Scientist: A leucine lies exposed among acidic residues on a helix near the end of our target, a bacterial methylated-DNA--[protein]-cysteine S-methyltransferase. The binder is a nanobody, and each chain is numbered sequentially.

Target: MNFKEKVIKIVKAIPKGKVLSYGQVASLAGFPRGARHVGGVLMTESEKFKLPWHRVINAQGGLSTYRLGFASLQKRKLQKEGLKFNQKEKIKLKEYTWEPSASFLTKIGFSDEEALKELERQNT

Starting nanobody: QVQLVESGGGLVQAGGSLRLSCAASGSITNIIWKGWYRQAPGKQRELVATILNDGVTLYADSVKGRFTISRDNAKNTVYLQMNSLKPEDTAVYYCRHVAAGRTGNISYWGQGTQVTVSS

The two are predicted to dock like this:
Amino acid sequence: MNFKEKVIKIVKAIPKGKVLSYGQVASLAGFPRGARHVGGVLMTESEKFKLPWHRVINAQGGLSTYRLGFASLQKRKLQKEGLKFNQKEKIKLKEYTWEPSASFLTKIGFSDEEALKELERQNT
Amino acid sequence: QVQLVESGGGLVQAGGSLRLSCAASGSITNIIWKGWYRQAPGKQRELVATILNDGVTLYADSVKGRFTISRDNAKNTVYLQMNSLKPEDTAVYYCRHVAAGRTGNISYWGQGTQVTVSS
């Protein structure tokens, strides 16, 4: 499974009311420095695969969409899912960040090595 | 506090087997996963085997097919069966238990047991 396919599967699986940052998606997909590549995948694939792109946010907990001008839509979608924004339009990442289980990762086709690396990352 | 104690290490010839045990002094609630790490001299500690709370096992490529992690929840003990041992398996082996806490995950570590594999 290549990077683009992993990004699609990861983003598609983000639960309602939870988020990941672009960097977190990139790291899960096996390319920790690939945050911009995640944005590219969302730009080209979100409509085709009906991805919950609104659940992917920047590393500061702020609104950042792969499309300029869509921040208000992203905020409304997240608020409808129960996320609370502060006065600077940021969320508390610790409250809303999804941490997928290693079992889930192997179920969707990740190798043991990839799942082990994620377990270590979540507990460092 | 709960303490983890490893046992079963020792000196073994290449091709041999060892079984490591990690006994917990009491029950740990909200366990997410348990695992075995190893650290060779001058190297970083590496996670080599994991058993998740639902019983799923994961192995590093370097040990897959040779090592088997298992558990006995009644004895609060996790095991590592190490077969077909190689000199490169020489390391201090540590067990780790990871549990969910109120503000984040909590790790419990053993003090380690030495495994030495001679050629």

Colleague: That leucine is the target's Leu116, which the nanobody covers with Leu47 and Leu58. Nearby, its Trp33 and Thr50 rest on target Leu119, and its Lys64 pairs with target Asp112. Every structure and outcome here is computed, with no experiment behind it.

Scientist: What do Leu52Trp and Val56Trp do together in the nanobody's CDR2?

Colleague: The modelled interaction gets much weaker. Leu52 lay against target Ala102 and Ser103, and Val56 grazed Ser103. With both tryptophans no reliable pose emerges, perhaps because there is too little room.

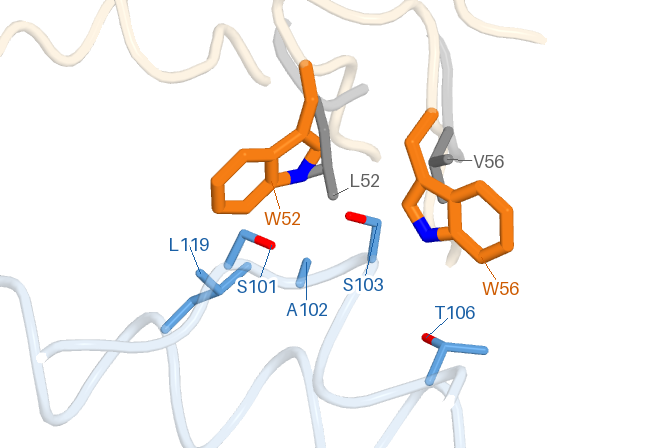
Leu52Trp and Val56Trp near target Ala102 and Ser103, with old side chains gray, new ones orange and target residues blue. Each close-up shows one of several predicted models, with close polar atoms joined by dashes; the text goes by what most predictions agree on, which may be fewer bonds.

Scientist: And Val98Ser in CDR3, again from the start?

Colleague: It comes out far behind in the prediction, without a dependable pose. Val98 only brushed target Asn123, which doesn't explain such a loss. It may support the loop's shape.

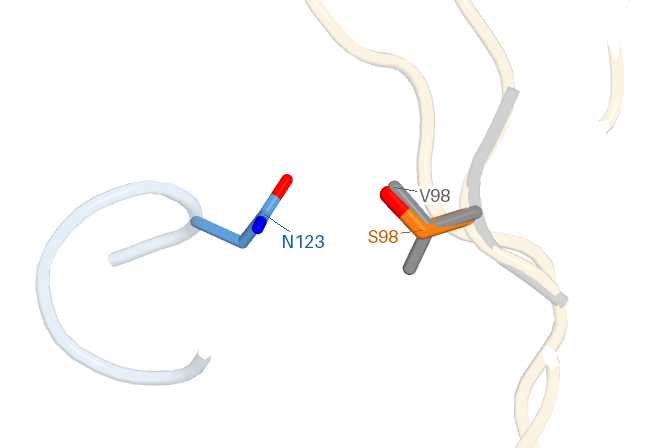
Val98Ser, laid onto the earlier pose, near target Asn123.

Scientist: What about Ile32Lys, Val56Thr and Gly104Arg?

Colleague: This design is expected to be a stronger binder and becomes the best design so far. Positions 32 and 104 make no lasting contact before or after, and Thr56 skims target Ser103 as valine did. Added positive charge might suit this acidic site, but the contacts single out no substitution.

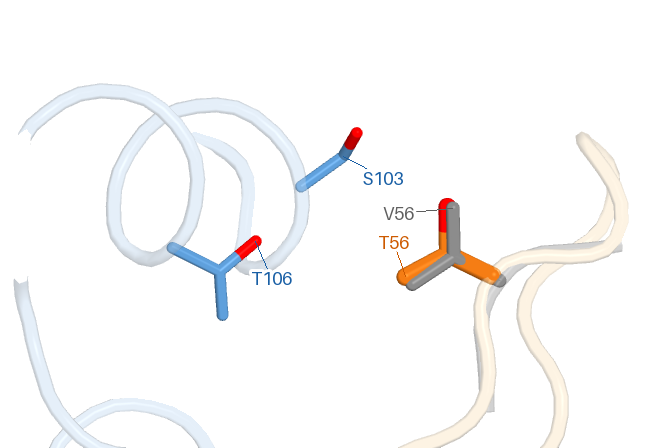
Val56Thr beside target Ser103 and Thr106.

Scientist: Suppose we add Leu52Asn and Thr56Gln.

Colleague: The pair is expected to enhance affinity, so both carry forward. Asn52 trades leucine's packing for a hydrogen bond to target Ser103, while Gln56 settles against target Ala102. Elsewhere, the nanobody's Lys32 gains a salt bridge to Glu99, its Leu58 reaches Ala102 and its Thr103 meets Glu95, although its Trp33 leaves Asn123.

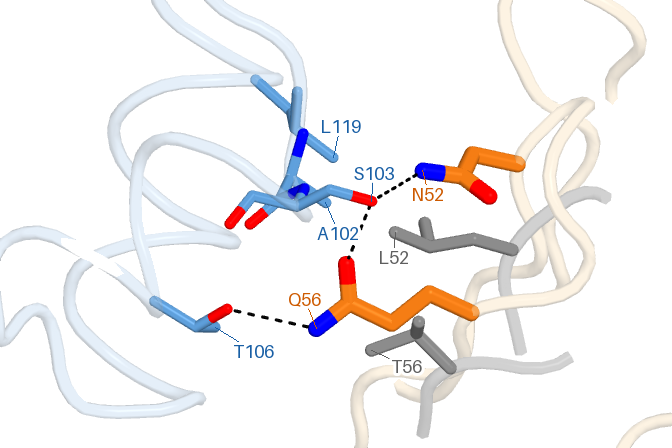
Leu52Asn and Thr56Gln near target Ala102 and Ser103.

Scientist: How does Arg96Leu in CDR3 fare?

Colleague: The prediction is essentially unchanged, and Arg96 stays. In this pose the arginine only grazes target Glu120 and Asn123, so a leucine with no steady contact probably gives up little.

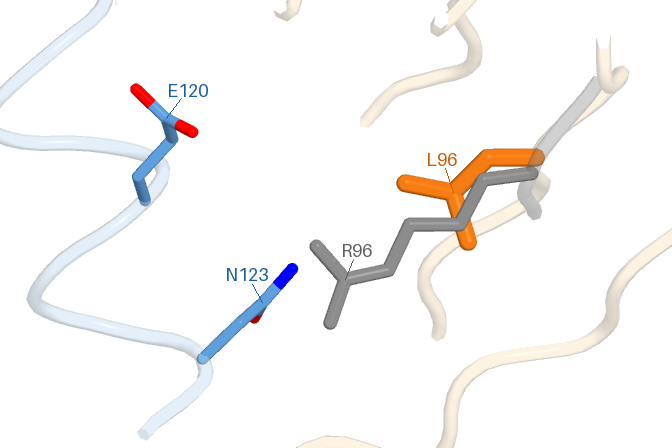
Arg96Leu near target Glu120 and Asn123.

Scientist: What happens with Asn52Gln and Tyr59Pro?

Colleague: They come out behind the best design so far in the prediction. Gln52 leans on target Ala102 instead of hydrogen bonding to Ser103. Pro59 loses the backbone hydrogen bond to target Asp112, which fits proline's lack of an amide hydrogen. Either substitution could be responsible.

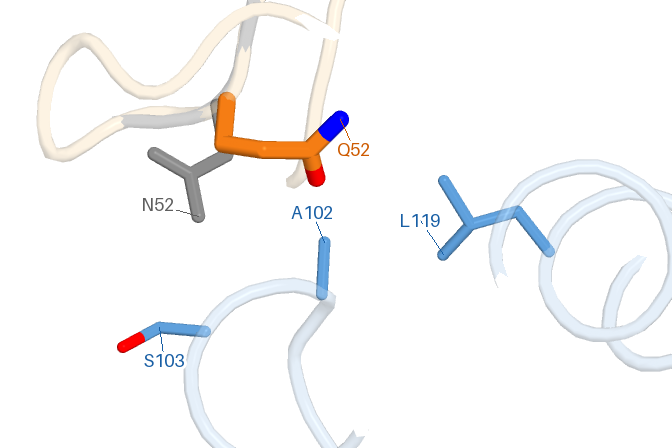
Asn52Gln near target Ala102, Ser103 and Leu119.

Scientist: And Gln56Thr, with Asn52 in place?

Colleague: The modelled interaction gets stronger, making this the best design so far. Glutamine packed on target Ala102, whereas threonine fits against both Ala102 and Ser103. Asn52 shifts onto Ala102 and gives up its hydrogen bond, so that bond seems dispensable. Only Leu52Asn now separates this design from the earlier Thr56 design, so the predictions prefer asparagine to leucine here.

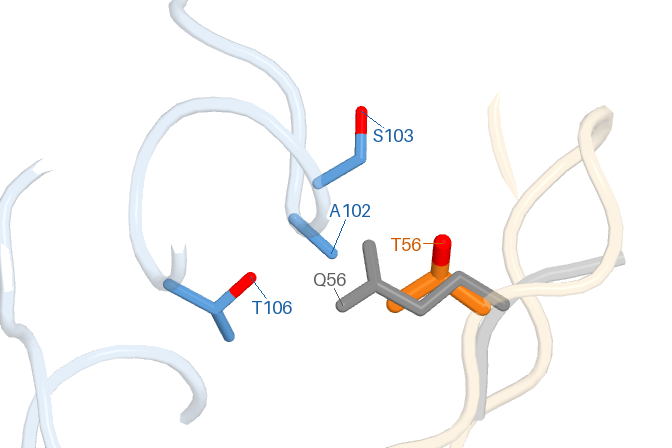
Gln56Thr beside target Ala102, Ser103 and Thr106.

Scientist: How about Asp54Glu with Val98Leu?

Colleague: They are expected to reduce affinity sharply, and no trustworthy pose remains. Asp54 hydrogen bonded to target Ser103, and Val98 lightly touched target Asn123. Both side chains grow by a carbon, which might disturb that bond or the CDR3 loop, but the effects can't be separated.

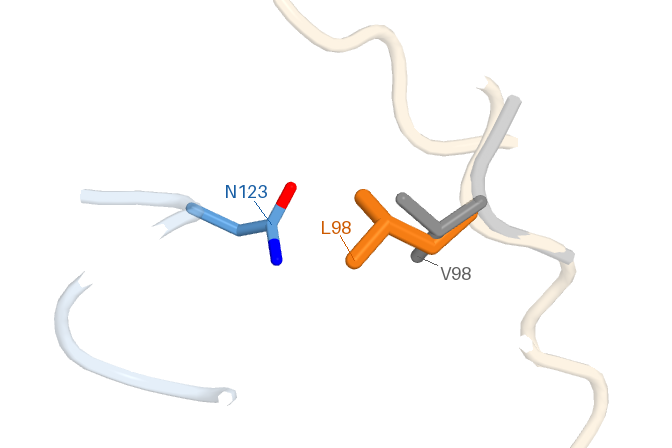
Val98Leu, laid onto the earlier pose, near target Asn123.

Scientist: What does Thr103Val do in CDR3?

Colleague: The modelled interaction holds level, so threonine stays. Thr103 rested on target Glu95, while valine just brushes target Lys94. That contact appears to contribute little.

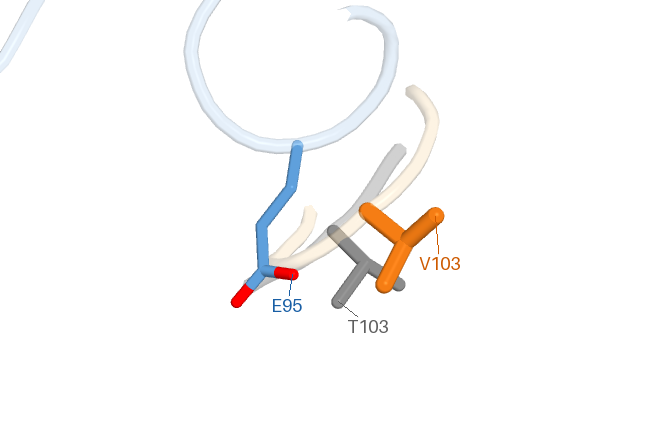
Thr103Val near target Glu95.

Scientist: And Leu58Arg in CDR2?

Colleague: Expect a much weaker binder from the prediction. Leu58 nestles among target Ala102, Asp112, Ala115 and Leu116. Arginine adds a salt bridge to Asp112 and hydrogen bonds to Thr106 and the Ala102 backbone. But it loses Leu116, and the nanobody's Thr56 comes off Ala102 and Ser103. The new polar bonds apparently can't repay the lost fit.

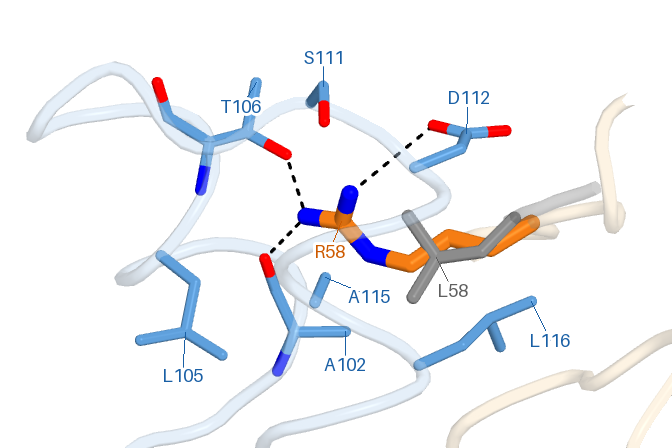
Leu58Arg among target Ala102, Thr106, Asp112, Ala115 and Leu116.

Scientist: What about Thr56Ser?

Colleague: It falls behind in the prediction. Threonine packed against target Ala102 and Ser103, but serine hardly reaches Ser103. Since the longer glutamine also trails threonine, a compact, branched side chain seems to fit best.

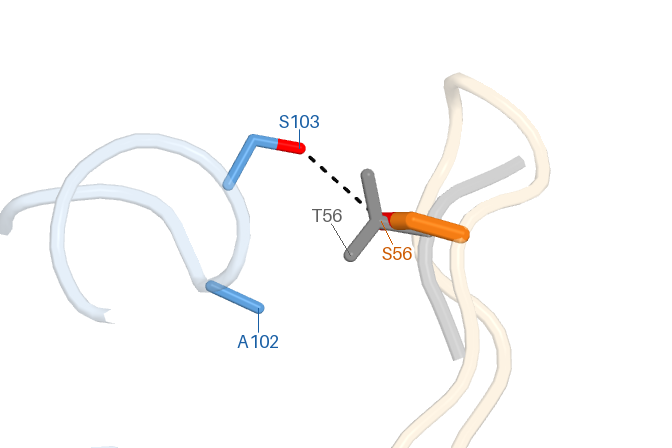
Thr56Ser beside target Ala102 and Ser103.

Scientist: How does Leu58Tyr compare?

Colleague: The modelled interaction gets far weaker. Tyrosine keeps leucine's partners and adds hydrogen bonds to target Thr106 and the Ala102 backbone. However, the nanobody's Thr56 loses Ser103, its Thr103 loses Glu95, and its Arg96 loses a salt bridge that the best design so far makes with Glu120. Its Arg104 also nears the like-charged target Lys94. As with arginine, a larger residue probably unsettles the surrounding interface.

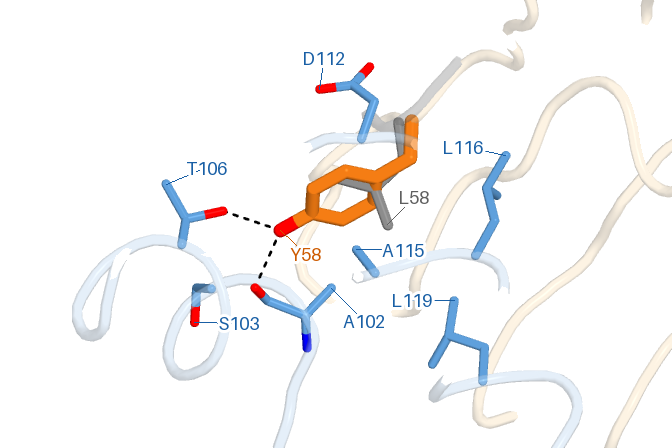
Leu58Tyr among target Ala102, Thr106, Asp112, Ala115 and Leu116.

Scientist: What comes of Lys32Ile, Asn52Leu and Ala99Val?

Colleague: Together they are expected to reduce affinity greatly. Ile32 can't keep the salt bridge to target Glu99. Leu52 covers target Ala102 and Ser103, while the nanobody's Thr56 loses both and its Leu58 loses Ala102. Its Trp33 and Arg96 regain target Asn123, and its position 99 has no steady contact either way. Lost charge pairing and a crowded CDR2 are both plausible causes.

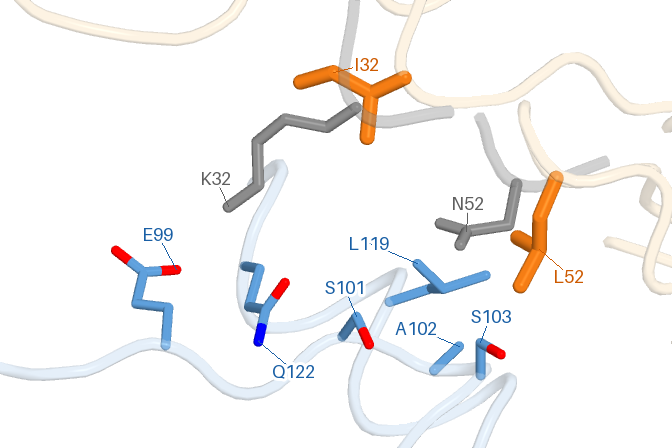
Asn52Leu and Lys32Ile near target Glu99, Ala102 and Ser103.

Scientist: And Tyr59Thr with Thr103Pro?

Colleague: The design comes out about even in the prediction and isn't adopted. Thr59 preserves the backbone hydrogen bond to target Asp112, suggesting the tyrosine ring isn't essential. Pro103 leaves target Glu95 and grazes Lys94. The nanobody's Lys64 gains packing on Asp112, while its Arg96 loses the Glu120 salt bridge and its Arg102 and Arg104 approach target lysines, with no clear net cost.

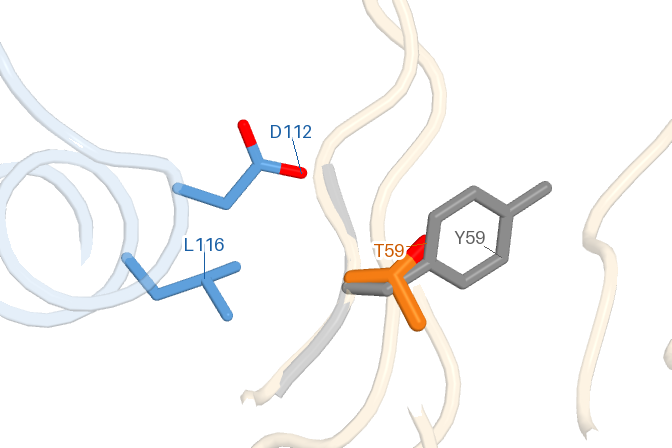
Tyr59Thr near target Asp112 and Leu116.

Scientist: What does Thr50Tyr do in CDR2?

Colleague: It is expected to be a weaker binder. Tyrosine keeps threonine's contacts with target Leu116 and Leu119 and extends to Ala102. Meanwhile the nanobody's Trp33 loses Leu119, its Leu47 loses Glu120 and its Asn52 loses Ala102. The ring seems to gain contact at its neighbours' expense.

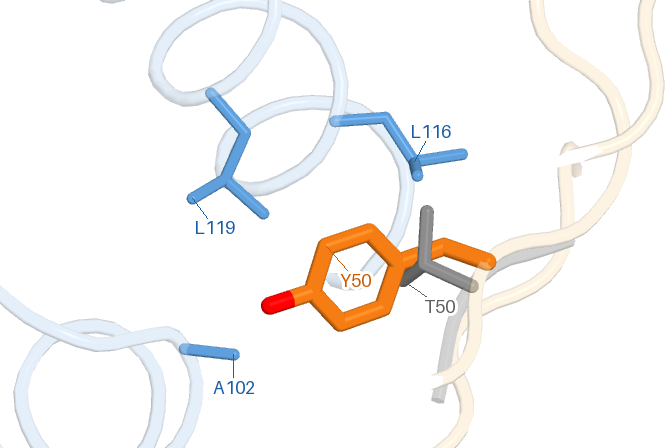
Thr50Tyr against target Ala102, Leu116 and Leu119.

Scientist: And Trp33Phe in CDR1?

Colleague: The modelled interaction gets weaker. Both rings lie on target Leu119, and the nanobody's Arg96 even gains a hydrogen bond to the backbone of target Asn123. The contacts don't explain the drop, though tryptophan may cover the leucine more fully.

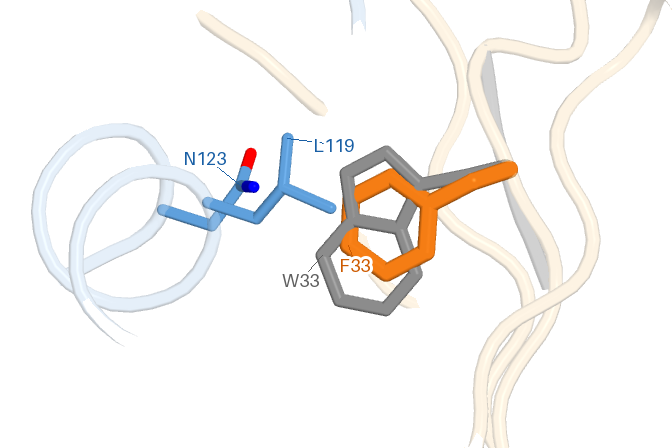
Trp33Phe near target Leu119 and Asn123.

Scientist: What about Leu58Tyr combined with Tyr59Arg?

Colleague: That comes out far behind in the prediction. Tyr58 loses target Ala115, while gaining Thr106 and a hydrogen bond to the Ser103 backbone. Arg59 drops the backbone bond to target Asp112 and barely reaches it, despite the opposite charge. The nanobody's Asn52 and Thr56 lose their packing too. Leu58Tyr alone already trails badly, so arginine's share is unclear.

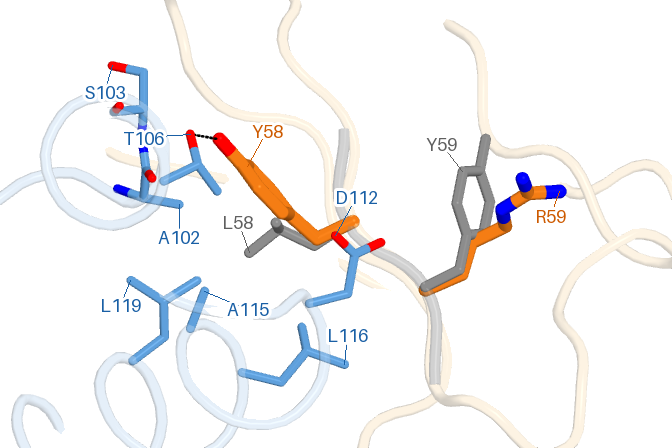
Leu58Tyr and Tyr59Arg near target Ser103, Thr106, Asp112 and Leu116.

Scientist: Which design is best overall?

Colleague: The one produced by Gln56Thr, which differs from the start by Ile32Lys, Leu52Asn, Val56Thr and Gly104Arg. It comes out far ahead of the start in the prediction, with a confidently modelled interface.

Final nanobody: QVQLVESGGGLVQAGGSLRLSCAASGSITNIKWKGWYRQAPGKQRELVATINNDGTTLYADSVKGRFTISRDNAKNTVYLQMNSLKPEDTAVYYCRHVAAGRTRNISYWGQGTQVTVSS

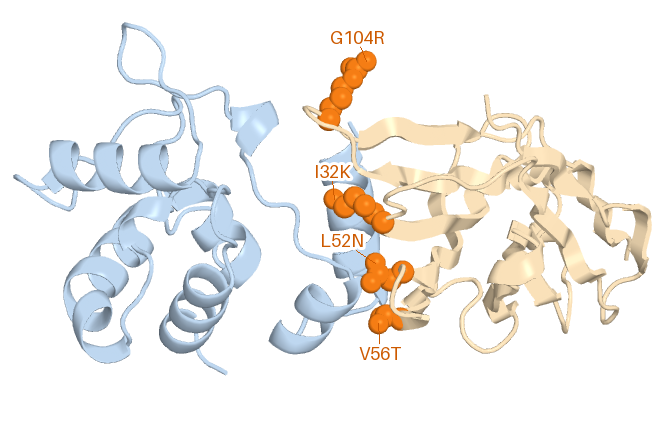
The whole final complex, with the target pale blue, the nanobody pale orange and side chains that differ from the start as orange spheres.

Scientist: So what does this target want from a binder?

Colleague: The predictions favor close-fitting cover over its Leu116 and Leu119, supplied by the nanobody's Leu47, a small Thr50, a broad Trp33 and especially the nonpolar Leu58. Against target Ala102 and Ser103 they favor short polar residues, with Asn52 and the branched Thr56 packing and Asp54 hydrogen bonding.

Around that core, the favored design answers the target's acids: Lys32 pairs with Glu99, Lys64 with Asp112 and Arg96 with Glu120, while Tyr37 hydrogen bonds to Glu120 and the backbone at 59 to Asp112. Not all seem essential, since nanobody position 96 tolerates a substitution, as do 59 and 103.

The predictions argue against larger side chains at nanobody positions 50 and 58, paired tryptophans at 52 and 56, and trimming Trp33 or Thr56. They also favor leaving Val98 alone, despite its slight contact. Above all, avoid buying new hydrogen bonds or salt bridges with the packing of neighbouring residues.